The surface this nanobody covers on its target, a putative Xre family protein from Nostocales, is largely helical: nonpolar side chains from the N-terminal region and from helices near the C-terminus, bordered by polar residues and loops.

Target sequence: MNFTSMIEDNQQEQEKSPLRLLREEAGLTRPQVKQIIGVSERRQADWESGKAMPSAENIASLCRLYKVSLKTMFKSLGIDVSSIPNDE

Starting nanobody sequence: QVQLQESGGGLVQAGGSLRLSCAASGNNIFVFIFGWYRQAPGKEREFVAGILFTGRTEYADSVKGRFTISRDNAKNTVYLQMNSLKPEDTAVYYCAVLAFREGSPGRLYTYWGQGTQVTVSS

Backbone model:
Amino acid sequence: MNFTSMIEDNQQEQEKSPLRLLREEAGLTRPQVKQIIGVSERRQADWESGKAMPSAENIASLCRLYKVSLKTMFKSLGIDVSSIPNDE
Amino acid sequence: QVQLQESGGGLVQAGGSLRLSCAASGNNIFVFIFGWYRQAPGKEREFVAGILFTGRTEYADSVKGRFTISRDNAKNTVYLQMNSLKPEDTAVYYCAVLAFREGSPGRLYTYWGQGTQVTVSS
Repeated sequence: MNFTSMIEDNQQEQEKSPLRLLREEAGLTRPQVKQIIGVSERRQADWESGKAMPSAENIASLCRLYKVSLKTMFKSLGIDVSSIPNDE
Repeated sequence: QVQLQESGGGLVQAGGSLRLSCAASGNNIFVFIFGWYRQAPGKEREFVAGILFTGRTEYADSVKGRFTISRDNAKNTVYLQMNSLKPEDTAVYYCAVLAFREGSPGRLYTYWGQGTQVTVSS
């Protein structure tokens, strides 16, 4: 995935979910994520399309796997974090 | 709303250096990608350099080895260090970002700066 296509394709209204982009930037396919954290590809697709929300444990696993913060993950899942206090 | 403020453009002689900056501001912003594009008169806008929140970078072939992109996540600011400048680098340089919009989590949006002129004289 290259930056030109990410920026320019997104100009036309967001079509790809941020969660899918985080997985793709980590260099992982859905079968690979299934093998690592044990979650079916169908559930991953539902998360990435917004049809379902991962459990707290799955959110933690995705953060570790994709190497992103909880706030970034929550934003990627469509959770508004604007009023949530920062640590210190 | 993400707001972008570009700075650092100007006139420089060939072989010289210039550093561009672009600061992103807004409530609860997270900039996924910063990018620099440029547009010379009569030409289409072209990609120059980009940097992901992880630090991974990409460069157009025409600027590799001469330009360096960097970001300061604490300041939500991207920099473009331009060395060994050539007259061909003359253009309006635009900052572009891919970022979350406040009030619309789960969606990434593209924002563009107004541009800053870089002129390289021979």

Every structure and binding outcome here is computed, and none is measured. Numbering runs sequentially along each chain, not by an antibody scheme. Swaps always change the binder, and each step is made on, and compared with, the best design so far.

Problem: In CDR3, Leu108 rests against target Pro18, and its backbone hydrogen-bonds to target Asn10. What does p.Leu108Glu do?

Solution: It is predicted to diminish binding. No reliable pose emerges, but a charge probably suits the nonpolar proline ring poorly.

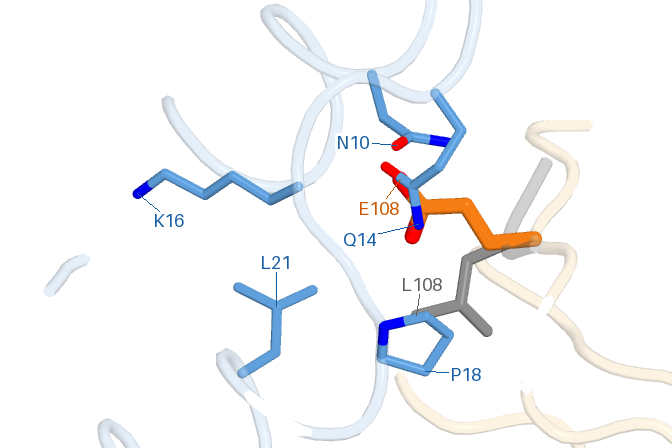
Close-up of p.Leu108Glu overlaid on the earlier pose, with the old side chain gray, the new one orange, and target residues including Asn10 and Pro18 blue. Dashes in these pictures mark polar contacts in a single prediction; only those that persist from model to model count as bonds in the text.

Problem: Ile51 in CDR2 only grazes target Phe3. How does p.Ile51Met fare?

Solution: The variant is inferior by the score, and its placement is uncertain. So marginal a contact does not explain the loss.

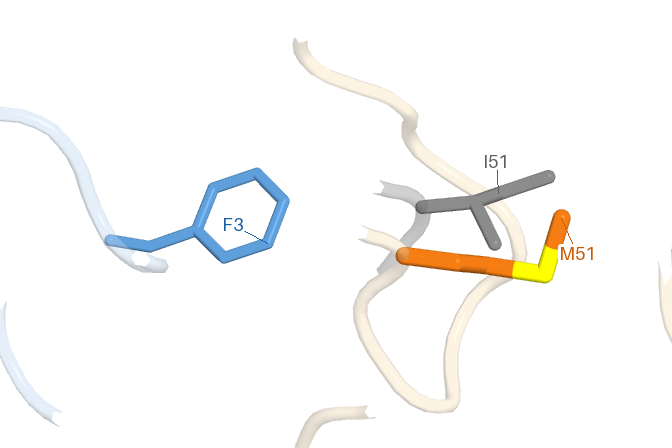
The swap p.Ile51Met beside target Phe3.

Problem: Asn28 in CDR1 touches target Ser82 and hydrogen-bonds to that residue's backbone, while its own backbone bonds to target Lys75. What follows from p.Asn28Ile?

Solution: A predicted loss follows, with no dependable pose. Isoleucine cannot form side-chain hydrogen bonds, which may matter at this polar edge.

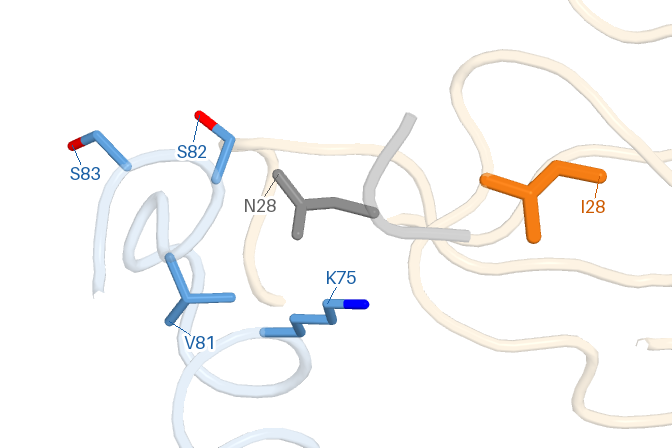
The swap p.Asn28Ile overlaid on the earlier pose, near target Lys75 and Ser82.

Problem: Phe30 in CDR1 leans on target Thr72; Arg56 in CDR2 touches target Phe3 and forms a salt bridge with target Glu25. What is the effect of p.Phe30Val + p.Arg56Lys?

Solution: The pair is predicted to be severely damaging, and the complex cannot be modelled confidently. Both new side chains are shorter and may miss their partners, but neither can be blamed alone.

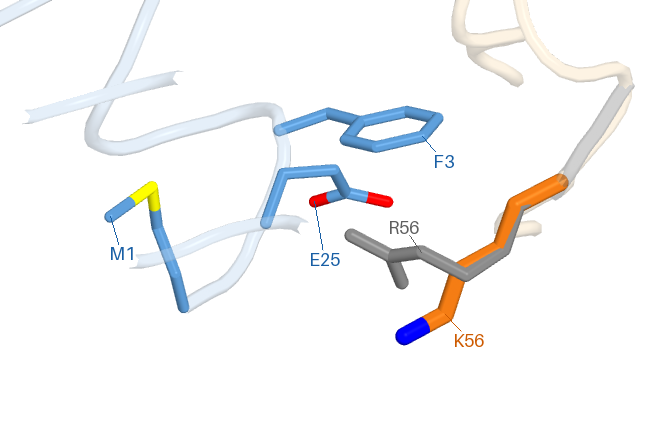
The swap p.Arg56Lys overlaid on the earlier pose, near target Phe3 and Glu25.

Problem: Binder Phe30 contacts target Thr72, and Leu52 in CDR2 lies against target Phe3 and Glu25. How does p.Phe30Leu + p.Leu52Tyr compare?

Solution: It is inferior by the score and yields no trustworthy pose. Losing one aromatic ring, crowding CDR2 with another, or both could be responsible.

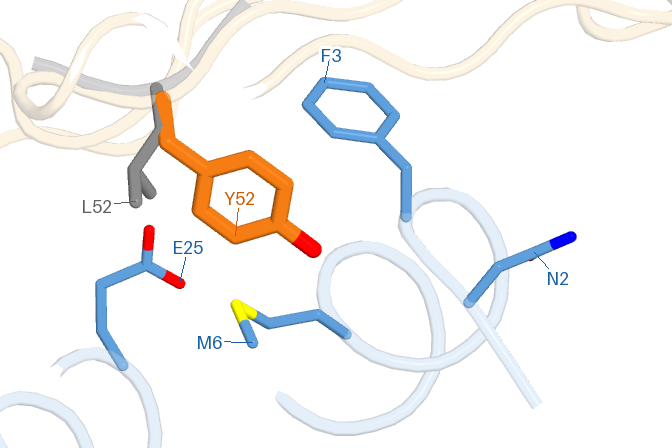
The swap p.Leu52Tyr beside target Phe3, Met6 and Glu25.

Problem: With binder Phe30 resting on target Thr72, what does p.Phe30Pro do alone?

Solution: The swap is predicted to be damaging. The new contacts are uncertain; proline removes the aromatic surface and may also distort CDR1.

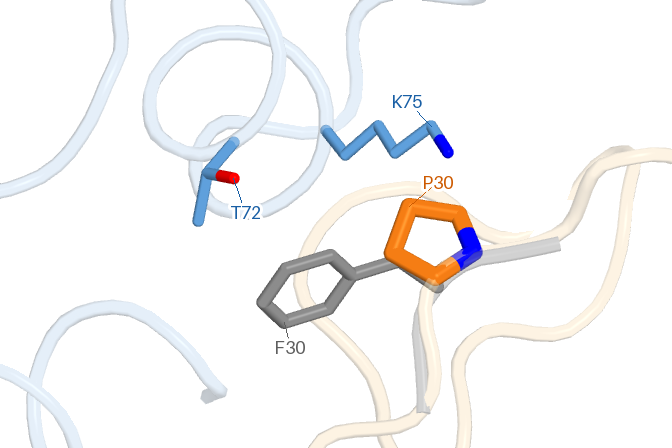
The swap p.Phe30Pro overlaid on the earlier pose, near target Thr72 and Lys75.

Problem: Binder Leu52 meets target Phe3 and Glu25. What comes of p.Leu52Ile?

Solution: It is predicted to boost binding and is carried forward. Ile52 keeps both contacts and adds target Met1, suggesting that branching nearer the backbone fits this patch better while staying nonpolar.

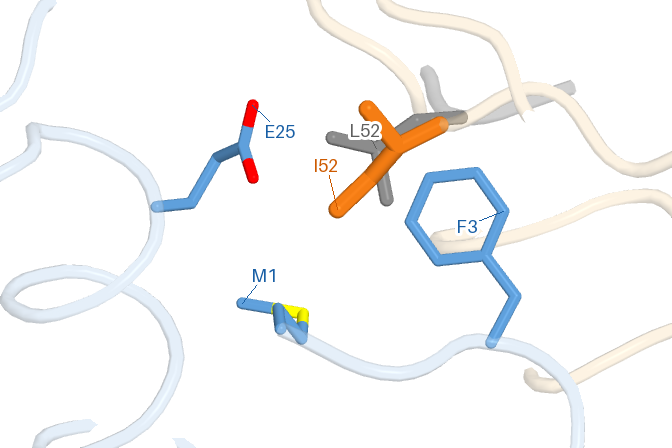
The swap p.Leu52Ile beside target Met1, Phe3 and Glu25.

Problem: Binder Asn28 hydrogen-bonds with target Lys75 and Ser82. How does p.Asn28Tyr fare?

Solution: The predicted loss is large. Tyr28 lies against target Asp80 without either bond, and binder Phe30 leaves target Thr72. As with isoleucine, a bulkier group seems a poor substitute for the compact amide.

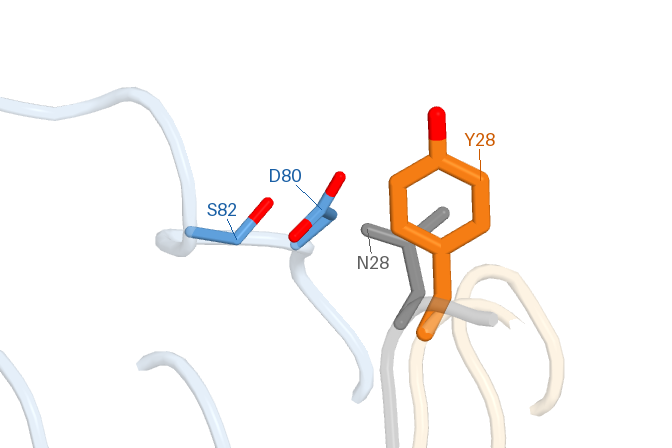
The swap p.Asn28Tyr near target Asp80 and Ser82, with the old binder overlaid on the new pose.

Problem: In the best design so far, Thr54 of CDR2 touches and hydrogen-bonds to target Glu25. What does p.Thr54Pro do?

Solution: It is predicted to diminish binding sharply, leaving no reliable pose. Proline cannot donate a hydrogen bond, and its rigid ring may bend the loop unfavorably.

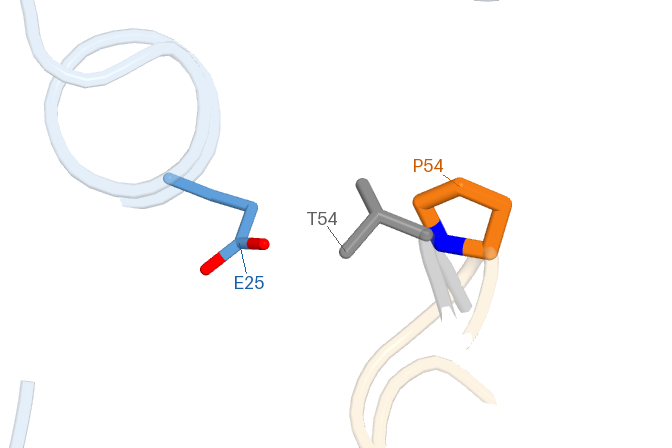
The swap p.Thr54Pro overlaid on the earlier pose, near target Glu25.

Problem: Phe53 in CDR2 covers target Leu22, Glu25 and Val68; Phe100 in CDR3 covers target Pro18, Lys75 and Ser76. What follows from p.Phe53Met + p.Phe100Leu?

Solution: Together they are predicted to be damaging. The binder shifts, with Met53 touching target Leu22 and Thr72, and Leu100 keeping only target Pro18. New CDR1 contacts apparently fail to compensate. Broad rings may fill this surface better, though neither swap is isolated.

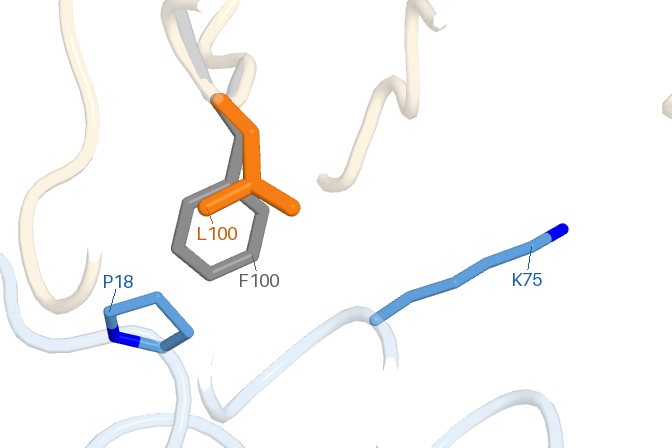
The swap p.Phe100Leu near target Pro18 and Lys75, with the old binder overlaid on the new pose.

Problem: Binder Thr54 hydrogen-bonds to target Glu25, and binder Leu108 touches target Pro18. What is the effect of p.Thr54Arg + p.Leu108Ala?

Solution: The pair is predicted to be advantageous, and both swaps are kept. Arg54 hydrogen-bonds to the backbone of target Tyr66 and Lys67. Ala108 retains target Pro18 and makes a backbone-to-backbone hydrogen bond with target Gln14, although some contacts with target Lys75 disappear. Arginine's reach or alanine's smallness may help; the credit cannot be divided.

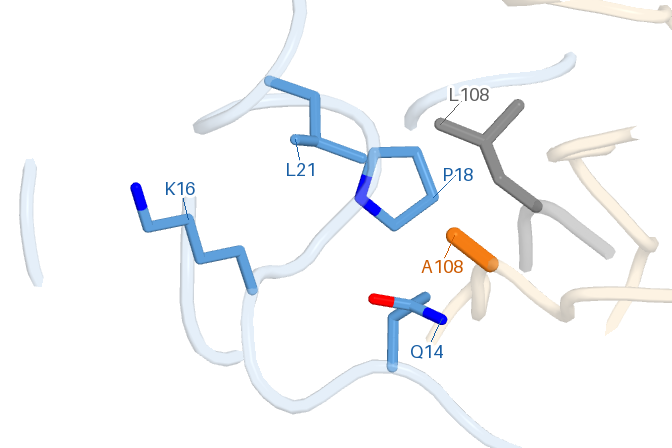
The swap p.Leu108Ala beside target Gln14 and Pro18.

Problem: Tyr109 in CDR3 lies against target Gln12 and Glu13. How does p.Tyr109Leu compare?

Solution: It is superior by the score and joins the best design so far. Leu109 merely brushes target Asn10 and Glu15, but binder Tyr37 gains a hydrogen bond to target Glu8, and binder Glu58 and Leu98 reach target Asn2 and Asn10, respectively. A few other contacts lapse. The benefit may be indirect, with a smaller residue letting the interface settle.

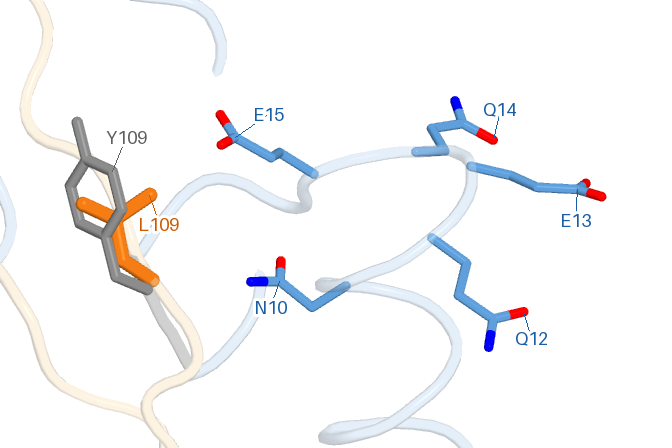
The swap p.Tyr109Leu beside target Asn10, Gln12, Glu13 and Glu15.

Problem: Thr110 in CDR3 hydrogen-bonds to the backbone of target Ile7 and touches target Gln11. What comes of p.Thr110Ile?

Solution: The result is a predicted loss. Ile110 contacts target Ile7 and Asn10 without the hydrogen bond, and binder Tyr37 loses target Glu8. The threonine hydroxyl probably helps align the binder along this helix.

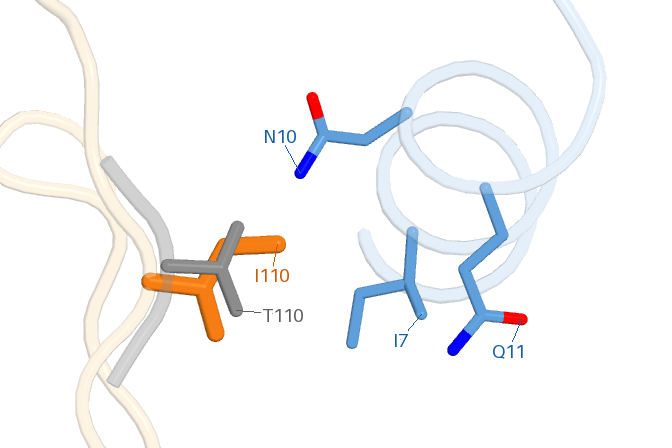
The swap p.Thr110Ile beside target Ile7, Asn10 and Gln11.

Problem: Binder Phe30 now touches target Thr72 and Lys75, while binder Arg54 bonds to the backbone of target Tyr66 and Lys67. How does p.Phe30Trp + p.Arg54Lys fare?

Solution: It is far inferior by the score. Trp30 adds target Ser76, but binder Asn28 and Ile29 lose hydrogen bonds, and Lys54 holds only target Lys67. The larger ring may displace CDR1, and lysine may bridge backbone groups less well; either could contribute.

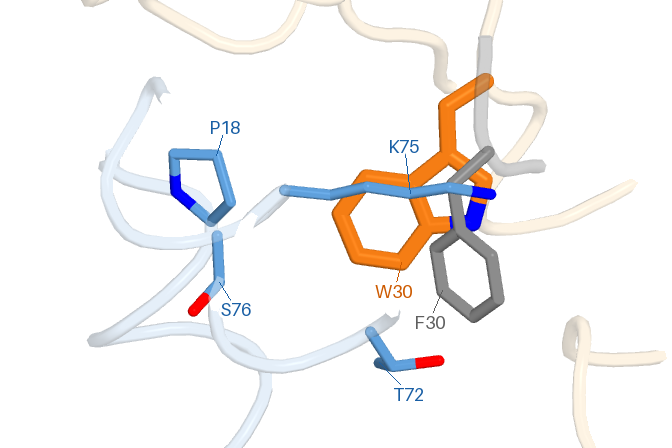
The swap p.Phe30Trp beside target Thr72, Lys75 and Ser76.

Problem: Binder Ala108 touches target Pro18, its backbone now bonding to target Asn10. What does p.Ala108Tyr do?

Solution: It is predicted to be strongly damaging. Tyr108 meets target Asn10, Lys16 and Leu21, but gives up the hydrogen bond and the proline contact. Its bulk probably forces the loop to sit differently.

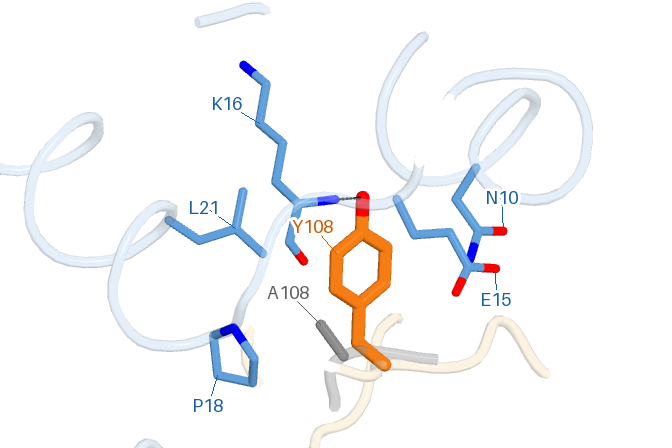
The swap p.Ala108Tyr beside target Asn10, Lys16, Pro18 and Leu21.

Problem: Gly103 in CDR3 shares a backbone-to-backbone hydrogen bond with target Gly78. What follows from p.Gly103Glu?

Solution: A large predicted loss results. Glu103 finds no stable partner, binder Asn28 and Ile29 lose hydrogen bonds, and binder Ala108 leaves target Pro18. The loop may depend on glycine's backbone freedom.

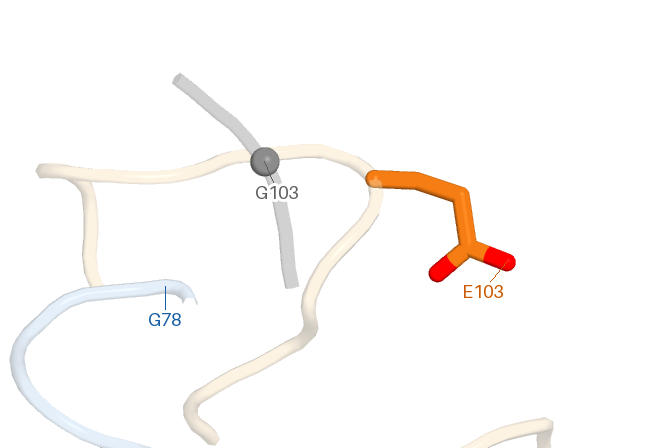
The swap p.Gly103Glu beside target Gly78.

The best design overall carries p.Leu52Ile + p.Thr54Arg + p.Leu108Ala + p.Tyr109Leu. It is far superior to the start by the score, and its interface is modelled with confidence.

Final nanobody sequence: QVQLQESGGGLVQAGGSLRLSCAASGNNIFVFIFGWYRQAPGKEREFVAGIIFRGRTEYADSVKGRFTISRDNAKNTVYLQMNSLKPEDTAVYYCAVLAFREGSPGRALTYWGQGTQVTVSS

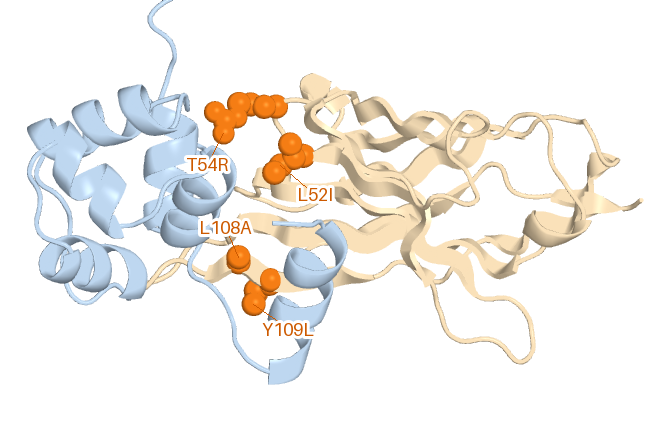
The whole final complex, with the target pale blue, the binder pale orange, and side chains that differ from the start as orange spheres.

For this target, the predictions favor a nonpolar center: binder Ile33, Phe47 and Ile52 around target Phe3, and binder Phe32, Phe53 and Phe100 around target Leu22, with binder Phe30 against target Thr72 and Lys75.

Around that center they favor well-placed polar groups. Binder Asn28, Arg54, Glu58 and Thr110 hydrogen-bond to the target's backbone, binder Tyr37 bonds to target Glu8, and binder Arg56 pairs with target Glu25. In CDR3, the preferred combination is glycine at 103, alanine at 108 and leucine at 109, although alanine's gain appears only together with Arg54.

The predictions disfavor proline at binder positions 30 and 54, methionine at 51, glutamate at 103 or 108, and tyrosine at 108. They also argue against trading the hydrogen bonds at 28 and 110 for extra bulk, even when the new side chain finds fresh contacts.